Nanobody swaps against the regulatory protein RecX

The target is RecX from Bifidobacterium dentium: MRLIDDEAYAQSAVRYCAARLMGRRGAVTELTRKGVDRVLAQRVCAEADSRGVFDDAAWELGRRTARKTAGMDLEVRRRRLWSAGGRKGHNPEILREIAQELFVEERD

The starting nanobody, numbered sequentially along its chain: EVQLVESGGGLVQAGGSLGLSCSASGLIVSSPLNGWYRQAPGKQREFVARILRNGSTSYADTVKGRFTISRDNAKNTVYLQMNSLKPEDTAVYYCSSITLSGDLYWGQGTLVTVSS

Every structure and effect on binding described here is a model's prediction, plausible but never measured.

1. Changing the nanobody's arginine 50 to aspartate gives a large predicted loss against the starting design, which is the current lead. Arg50, in the CDR2 loop, forms a salt bridge with the target's Asp55 and rests against its Trp59. Aspartate would bring negative charge to an acidic patch, which may be why the model finds no reliable binding mode.

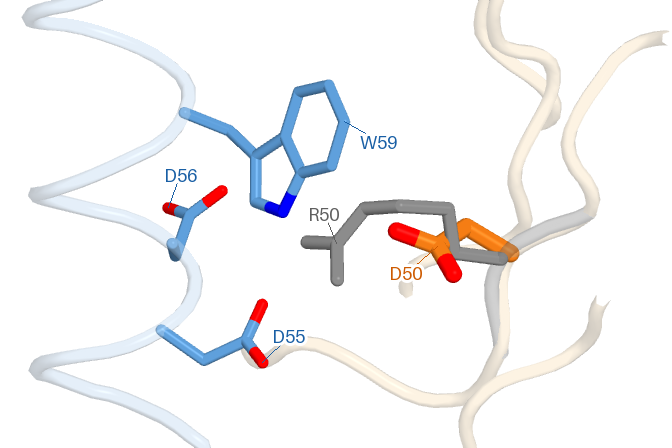
Arginine 50 to aspartate, overlaid on the lead's pose near Asp55, Asp56 and Trp59, with the old side chain gray, the new one orange and target residues blue. Only one of the repeated predictions is pictured each time, with dashes for its possible hydrogen bonds; only those that persist from model to model count as bonds in the text.

2. This design combines leucine 33 to glycine, asparagine 54 to aspartate and glycine 102 to aspartate, and scores far below the current lead. In the lead, Leu33 in CDR1 lies against the target's Trp59, Asn54 grazes its Glu101, and the backbone of Gly102 in CDR3 hydrogen-bonds to its Arg63. The new complex is too uncertain to read, and no swap can be singled out.

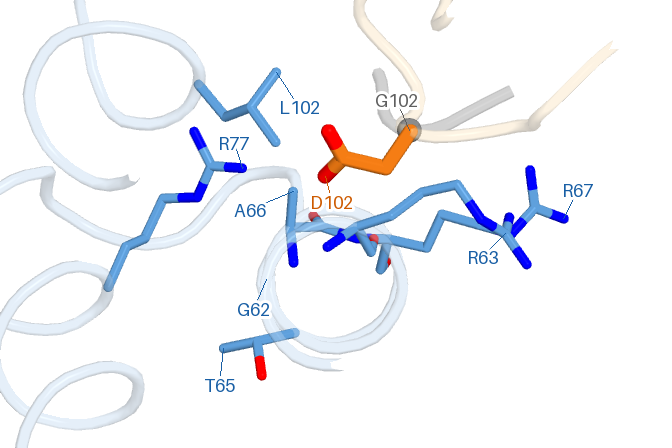
Glycine 102 to aspartate, overlaid on the lead's pose near the target's Arg63, Ala66 and Arg67.

3. Proline 32 to asparagine, arginine 50 to valine and leucine 52 to arginine together bring a large predicted loss. Valine cannot keep the salt bridge to the target's Asp55, and a long, charged side chain replaces Leu52 where it nestles against the target's Trp59, Glu97 and Glu101. Either could contribute, but the model offers no dependable pose.

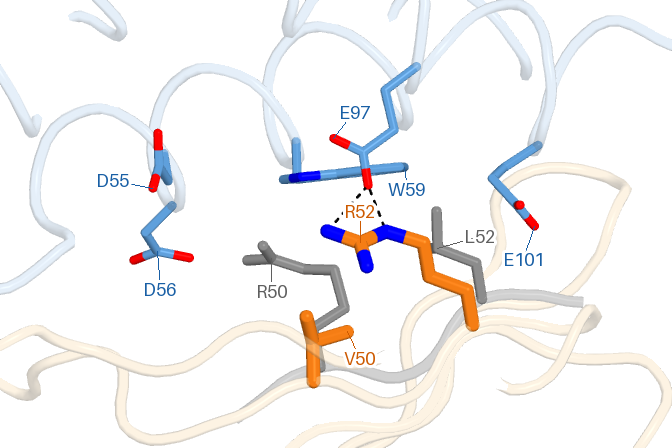
Leucine 52 to arginine and arginine 50 to valine, with the target's Asp55, Trp59, Glu97 and Glu101.

4. With leucine 52 to histidine alone, the design scores far below the current lead. His52 keeps leucine's contacts with the target's Trp59, Glu97 and Glu101 and even adds a hydrogen bond to Glu97. The contacts do not explain the loss, though leucine's shape may suit this spot better than a flat ring.

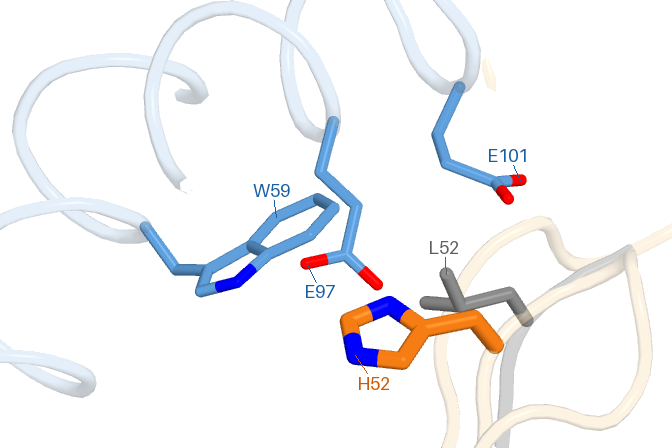
Leucine 52 to histidine, beside the target's Trp59, Glu97 and Glu101.

5. Pairing arginine 53 to asparagine with leucine 104 to isoleucine produces a large predicted loss. The lead's Arg53, in CDR2, hydrogen-bonds with the target's Glu101, while Leu104, in CDR3, leans on its Arg63. Shortening one side chain and shifting the branch point of the other could disturb either contact, but the nanobody's placement is too uncertain to tell.

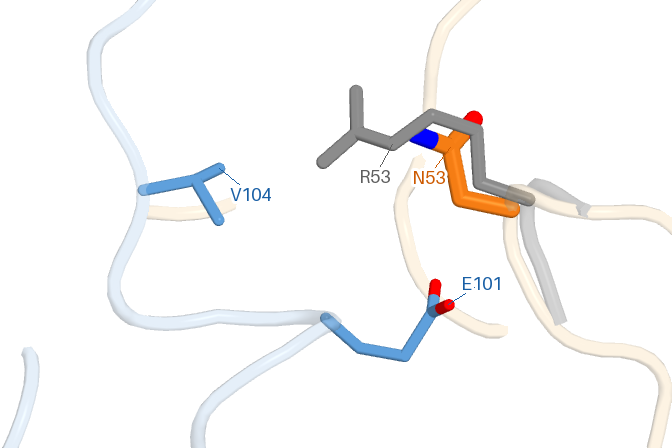
Arginine 53 to asparagine, overlaid on the lead's pose near the target's Glu101 and Val104.

6. Arginine 53 to tyrosine, isoleucine 98 to methionine and aspartate 103 to glutamine leave the design scoring far below the current lead, with no convincing complex. The swaps remove a positive charge beside the target's Glu101, reshape the CDR3 side chain touching its Arg63, and rule out Asp103's salt bridge to its Arg67. Their effects cannot be separated.

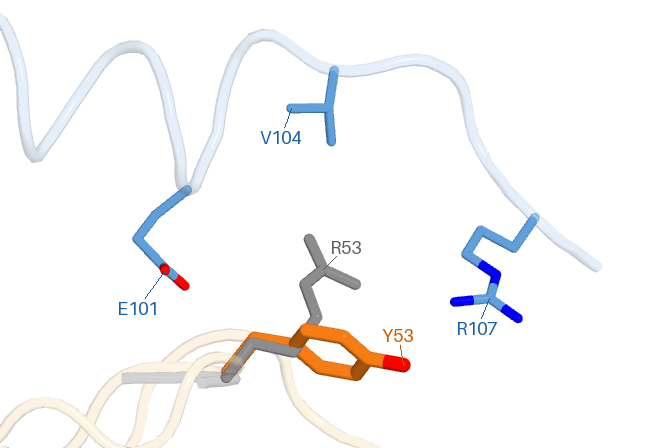
Arginine 53 to tyrosine, overlaid on the lead's pose near the target's Glu101, Val104 and Arg107.

7. Arginine 50 to glycine is a large predicted loss, again without a reliable pose. Glycine adds no repelling charge, so the result suggests that losing arginine's hold on the target's Asp55 and Trp59 is damaging in itself.

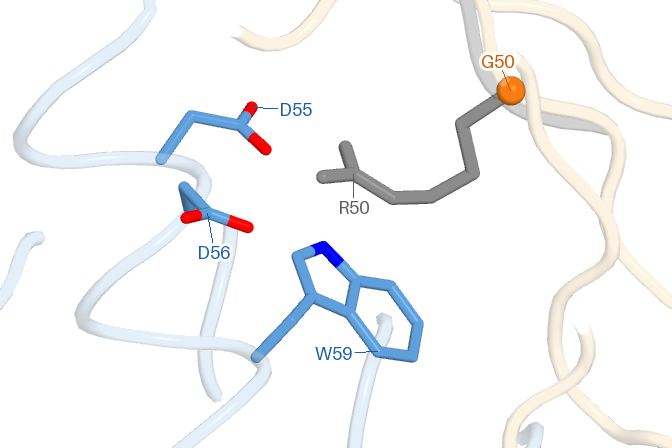
Arginine 50 to glycine, overlaid on the lead's pose near the target's Asp55, Asp56 and Trp59.

8. The design carrying leucine 100 to lysine scores below the current lead. Leu100, in CDR3, sits against the target's Leu102 and Glu106, whereas lysine only brushes Arg107 and Asp108 at the end of the target chain. New salt bridges from Arg50 to the target's Asp56 and from Arg53 to its Glu101 apparently do not repay the lost packing.

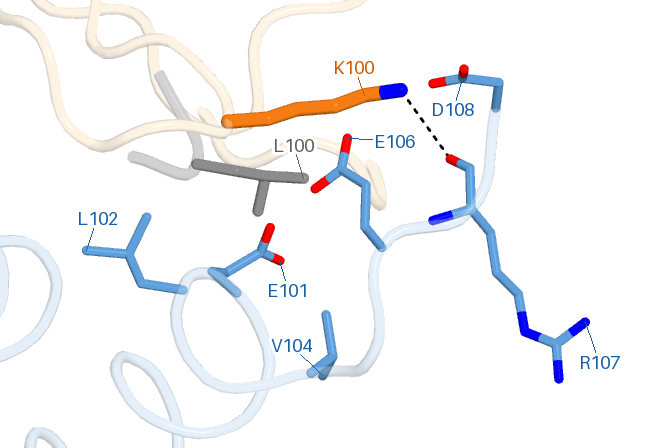
Leucine 100 to lysine, with the target's Leu102, Glu106, Arg107 and Asp108.

9. A large predicted loss follows leucine 33 to glutamine, arginine 53 to histidine and glycine 102 to glutamate. These swaps put a polar group by the target's Trp59, weaken the positive charge by its Glu101, and add bulk where the nanobody's backbone meets its Arg63. With no trustworthy structure, each is only a possible cause.

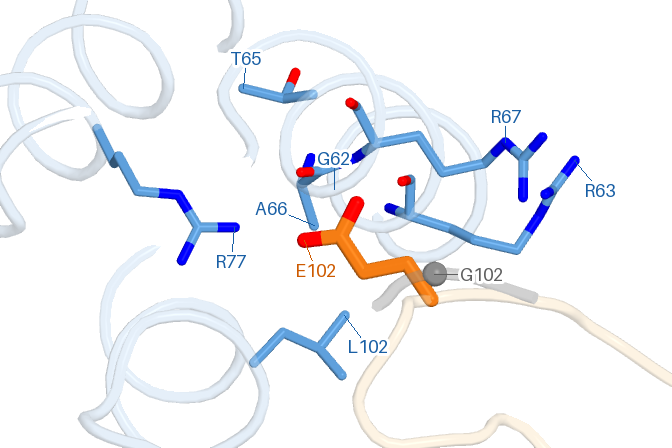
Glycine 102 to glutamate, overlaid on the lead's pose near the target's Arg63, Ala66 and Arg67.

10. Proline 32 to asparagine, arginine 50 to serine and leucine 100 to isoleucine score far below the current lead, and the model cannot settle on a pose. Serine cannot form a salt bridge with the target's Asp55. Given the earlier single swaps at position 50, that may be enough to explain the result.

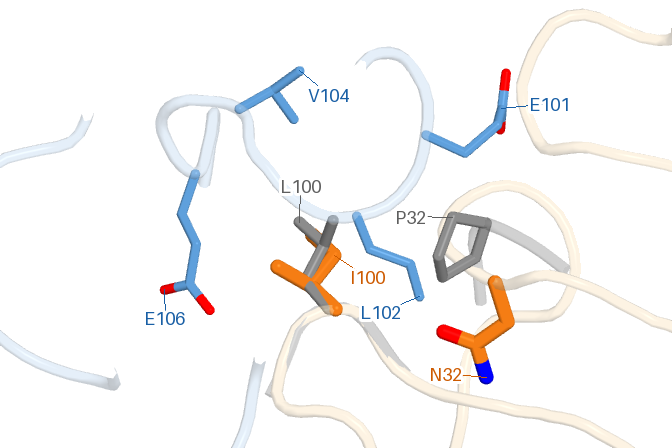
Leucine 100 to isoleucine and proline 32 to asparagine, overlaid on the lead's pose near the target's Glu101, Leu102 and Glu106.

11. Swapping leucine 52 to tyrosine causes a large predicted loss. Tyr52 still touches the target's Trp59 but leaves its Glu97 and Glu101. Nearby, Arg50 comes off Trp59 and Arg53 loses its backbone hydrogen bond to Glu101. Although Pro32 now meets Glu101 and Arg50 pairs with the target's Asp56, the ring seems to fit poorly, as histidine's may have.

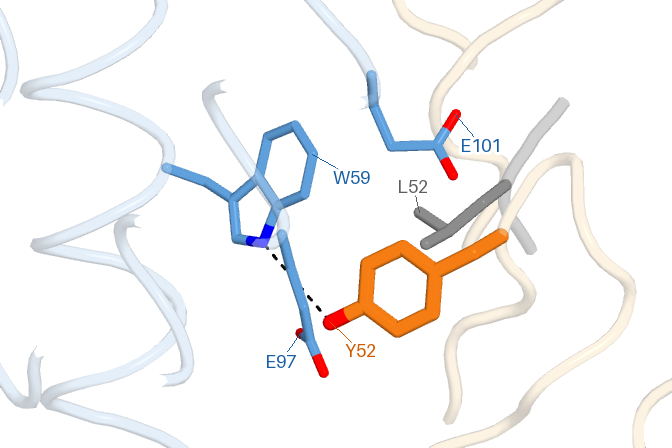
Leucine 52 to tyrosine, beside the target's Trp59, Glu97 and Glu101.

12. Isoleucine 28 to threonine with leucine 33 to alanine scores above the current lead and replaces it. Position 28 makes no lasting target contact either way, and Ala33 still touches the target's Trp59. The target's Glu101 gains packing from Pro32, a salt bridge from Arg53 and a hydrogen bond from Asn54. The smaller alanine may let these loops settle closer, but neither swap is tested alone.

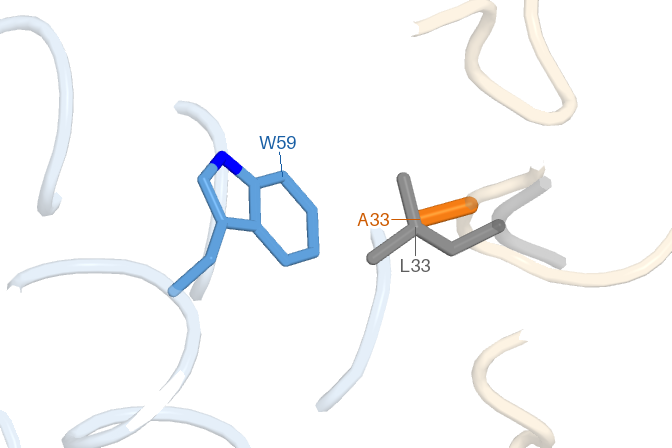
Leucine 33 to alanine, beside the target's Trp59.

13. On this new lead, threonine 99 to glycine plus glycine 102 to aspartate gives a large predicted loss and no credible pose. Thr99 only skims the target's Leu102, while Gly102 bonds to its Arg63 through the backbone. The CDR3 loop may depend on glycine's flexibility at 102, although that position is never changed alone.

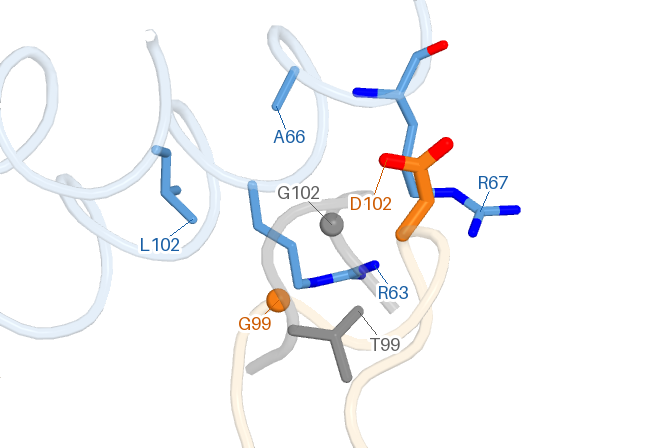
Glycine 102 to aspartate and threonine 99 to glycine, overlaid on the lead's pose near the target's Arg63, Arg67 and Leu102.

14. Isoleucine 98 to phenylalanine scores below the current lead. The ring keeps isoleucine's contacts with the target's Arg63 and Leu102 and also reaches its Trp59. However, the target's Glu101 loses both Pro32's packing and Arg53's salt bridge, so in this setting the extra bulk may cost more than it adds.

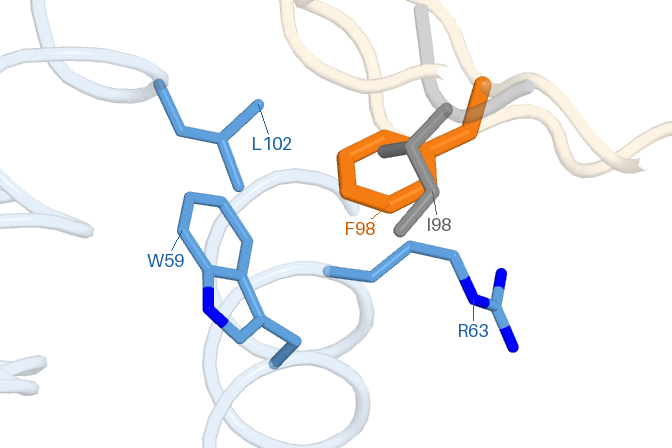
Isoleucine 98 to phenylalanine, among the target's Trp59, Arg63 and Leu102.

15. Together, isoleucine 98 to tyrosine, leucine 100 to histidine and aspartate 103 to glutamine amount to a predicted loss. Tyr98 reaches the target's Trp59, and His100 hydrogen-bonds to its Glu106 but leaves its Leu102 and Val104. Gln103 drops the salt bridge to the target's Arg67, and the hydrogen bonds from Asn54 and Gly102 also go. The lost contacts appear to outweigh the new ones.

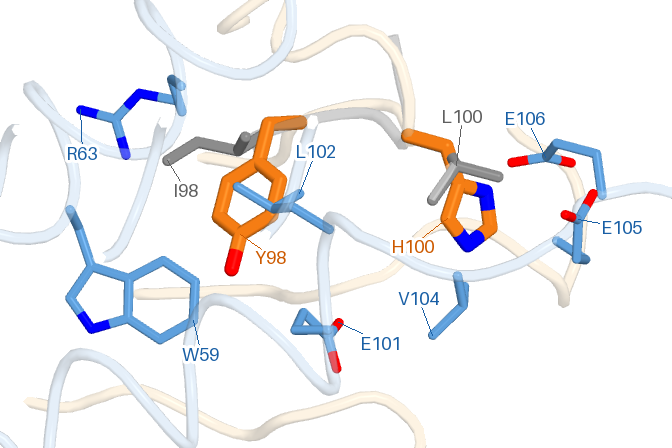
Leucine 100 to histidine and isoleucine 98 to tyrosine, with the target's Trp59, Arg63, Leu102 and Glu106.

16. The design with isoleucine 98 to phenylalanine, threonine 99 to methionine and serine 101 to glutamine scores far below the current lead. Phe98 trades the target's Leu102 for its Trp59, while Met99 and Gln101 make only glancing contacts. Elsewhere, Ala33, Tyr37 and Asn54 lose contacts with the target's Trp59, Asp56 and Glu101, respectively. The bulkier loop may be shifting the whole nanobody.

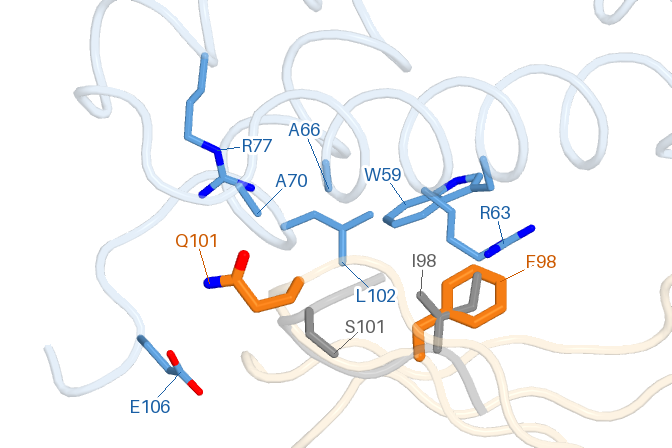
Isoleucine 98 to phenylalanine and serine 101 to glutamine, with the target's Trp59, Arg63, Ala66 and Arg77.

17. Proline 32 to valine yields a predicted gain, and this design becomes the current lead. Proline lies against the target's Glu101 and Leu102, but valine just grazes Glu101, so direct contact does not explain the gain. Ala33 moves from Trp59 to Glu101, while Asn54 and Leu100 lose contacts with Glu101 and Leu102, respectively. In the framework, Phe47 meets the target's Asp55 and Thr62 makes a backbone hydrogen bond with its Ser50, suggesting a helpful reseating.

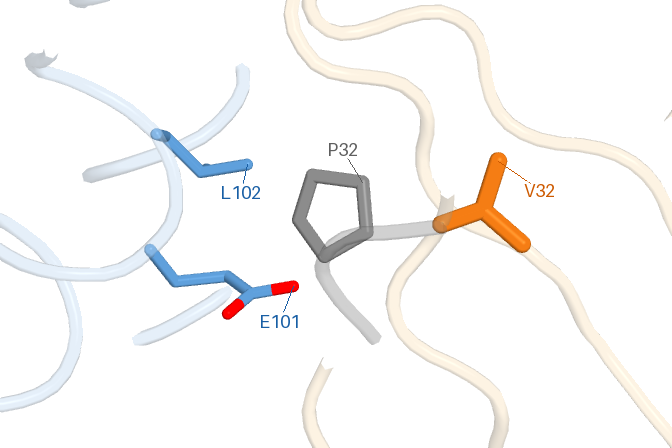
Proline 32 to valine, near the target's Glu101 and Leu102.

18. Combining isoleucine 98 to phenylalanine, leucine 100 to arginine and leucine 104 to alanine scores above the current lead, and all three are carried forward. Phe98 lies against the target's Trp59 and Arg63, Arg100 adds a salt bridge to its Glu106, and Ala104 still touches Arg63. The framework's Gln44 meets the target's Val53, and Arg45 pairs with its Asp56, though close to the like-charged Arg63. Hydrogen bonds from Tyr37 and Gly102 disappear. Alanine may make room for the ring that earlier brought a loss, but no swap can claim the gain alone.

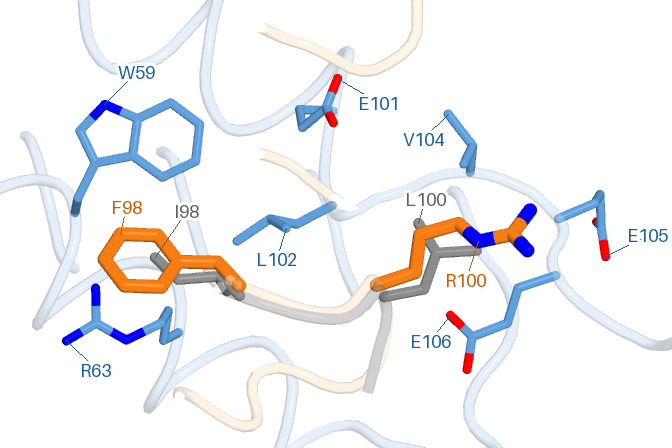
Leucine 100 to arginine and isoleucine 98 to phenylalanine, with the target's Trp59, Arg63 and Glu106.

19. Arginine 50 to aspartate, leucine 52 to isoleucine and arginine 53 to tyrosine bring a large predicted loss and no dependable complex. In the lead, Arg50 forms salt bridges with the target's Asp55 and Glu97, and Arg53 with its Glu101. Stripping these positive charges from an acidic surface is a likely cause, leaving isoleucine's effect unknown.

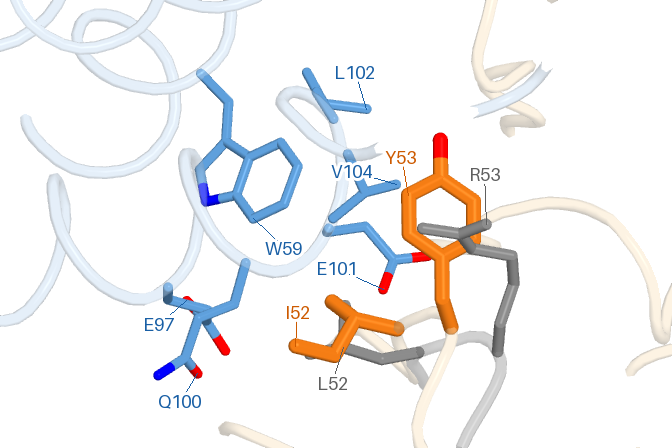
Arginine 53 to tyrosine and leucine 52 to isoleucine, overlaid on the lead's pose near the target's Trp59, Glu97 and Glu101.

The best overall is design 18, which carries Thr28, Val32, Ala33, Phe98, Arg100 and Ala104. It scores far above the start, and its interface is predicted with confidence.

Its sequence is: EVQLVESGGGLVQAGGSLGLSCSASGLTVSSVANGWYRQAPGKQREFVARILRNGSTSYADTVKGRFTISRDNAKNTVYLQMNSLKPEDTAVYYCSSFTRSGDAYWGQGTLVTVSS

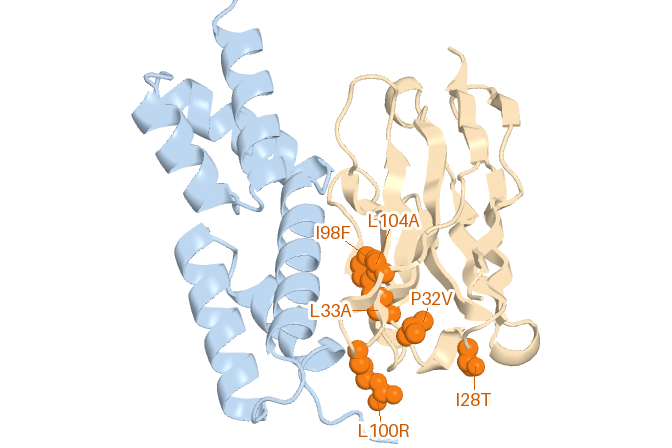
The final complex, with the target pale blue, the nanobody pale orange and the side chains that differ from the start as orange spheres.

For this target, the predictions favor positive charge facing acidic residues: the nanobody's Arg50 at Asp55 and Glu97, Arg53 at Glu101, and Arg100 at Glu106. The evidence is strongest for Arg50, since the other two are only changed alongside further swaps, and lysine at 100 is a predicted loss. Against the target's Trp59 and Arg63, the predictions favor nonpolar side chains of fitting size: leucine at 52, and phenylalanine at 98 in company with Arg100 and Ala104. CDR1 does best with valine at 32 and alanine at 33. The framework also carries part of the modelled interface, with Tyr37, residues 44 to 47, Asp61 and Thr62 lying mainly along the target's stretch from Ser50 to Asp56.

The predictions argue against replacing Arg50, putting a ring at 52 or enlarging residue 98 on its own. Less firmly, they also argue against replacing Arg53 or placing an acidic residue at the nanobody's position 102.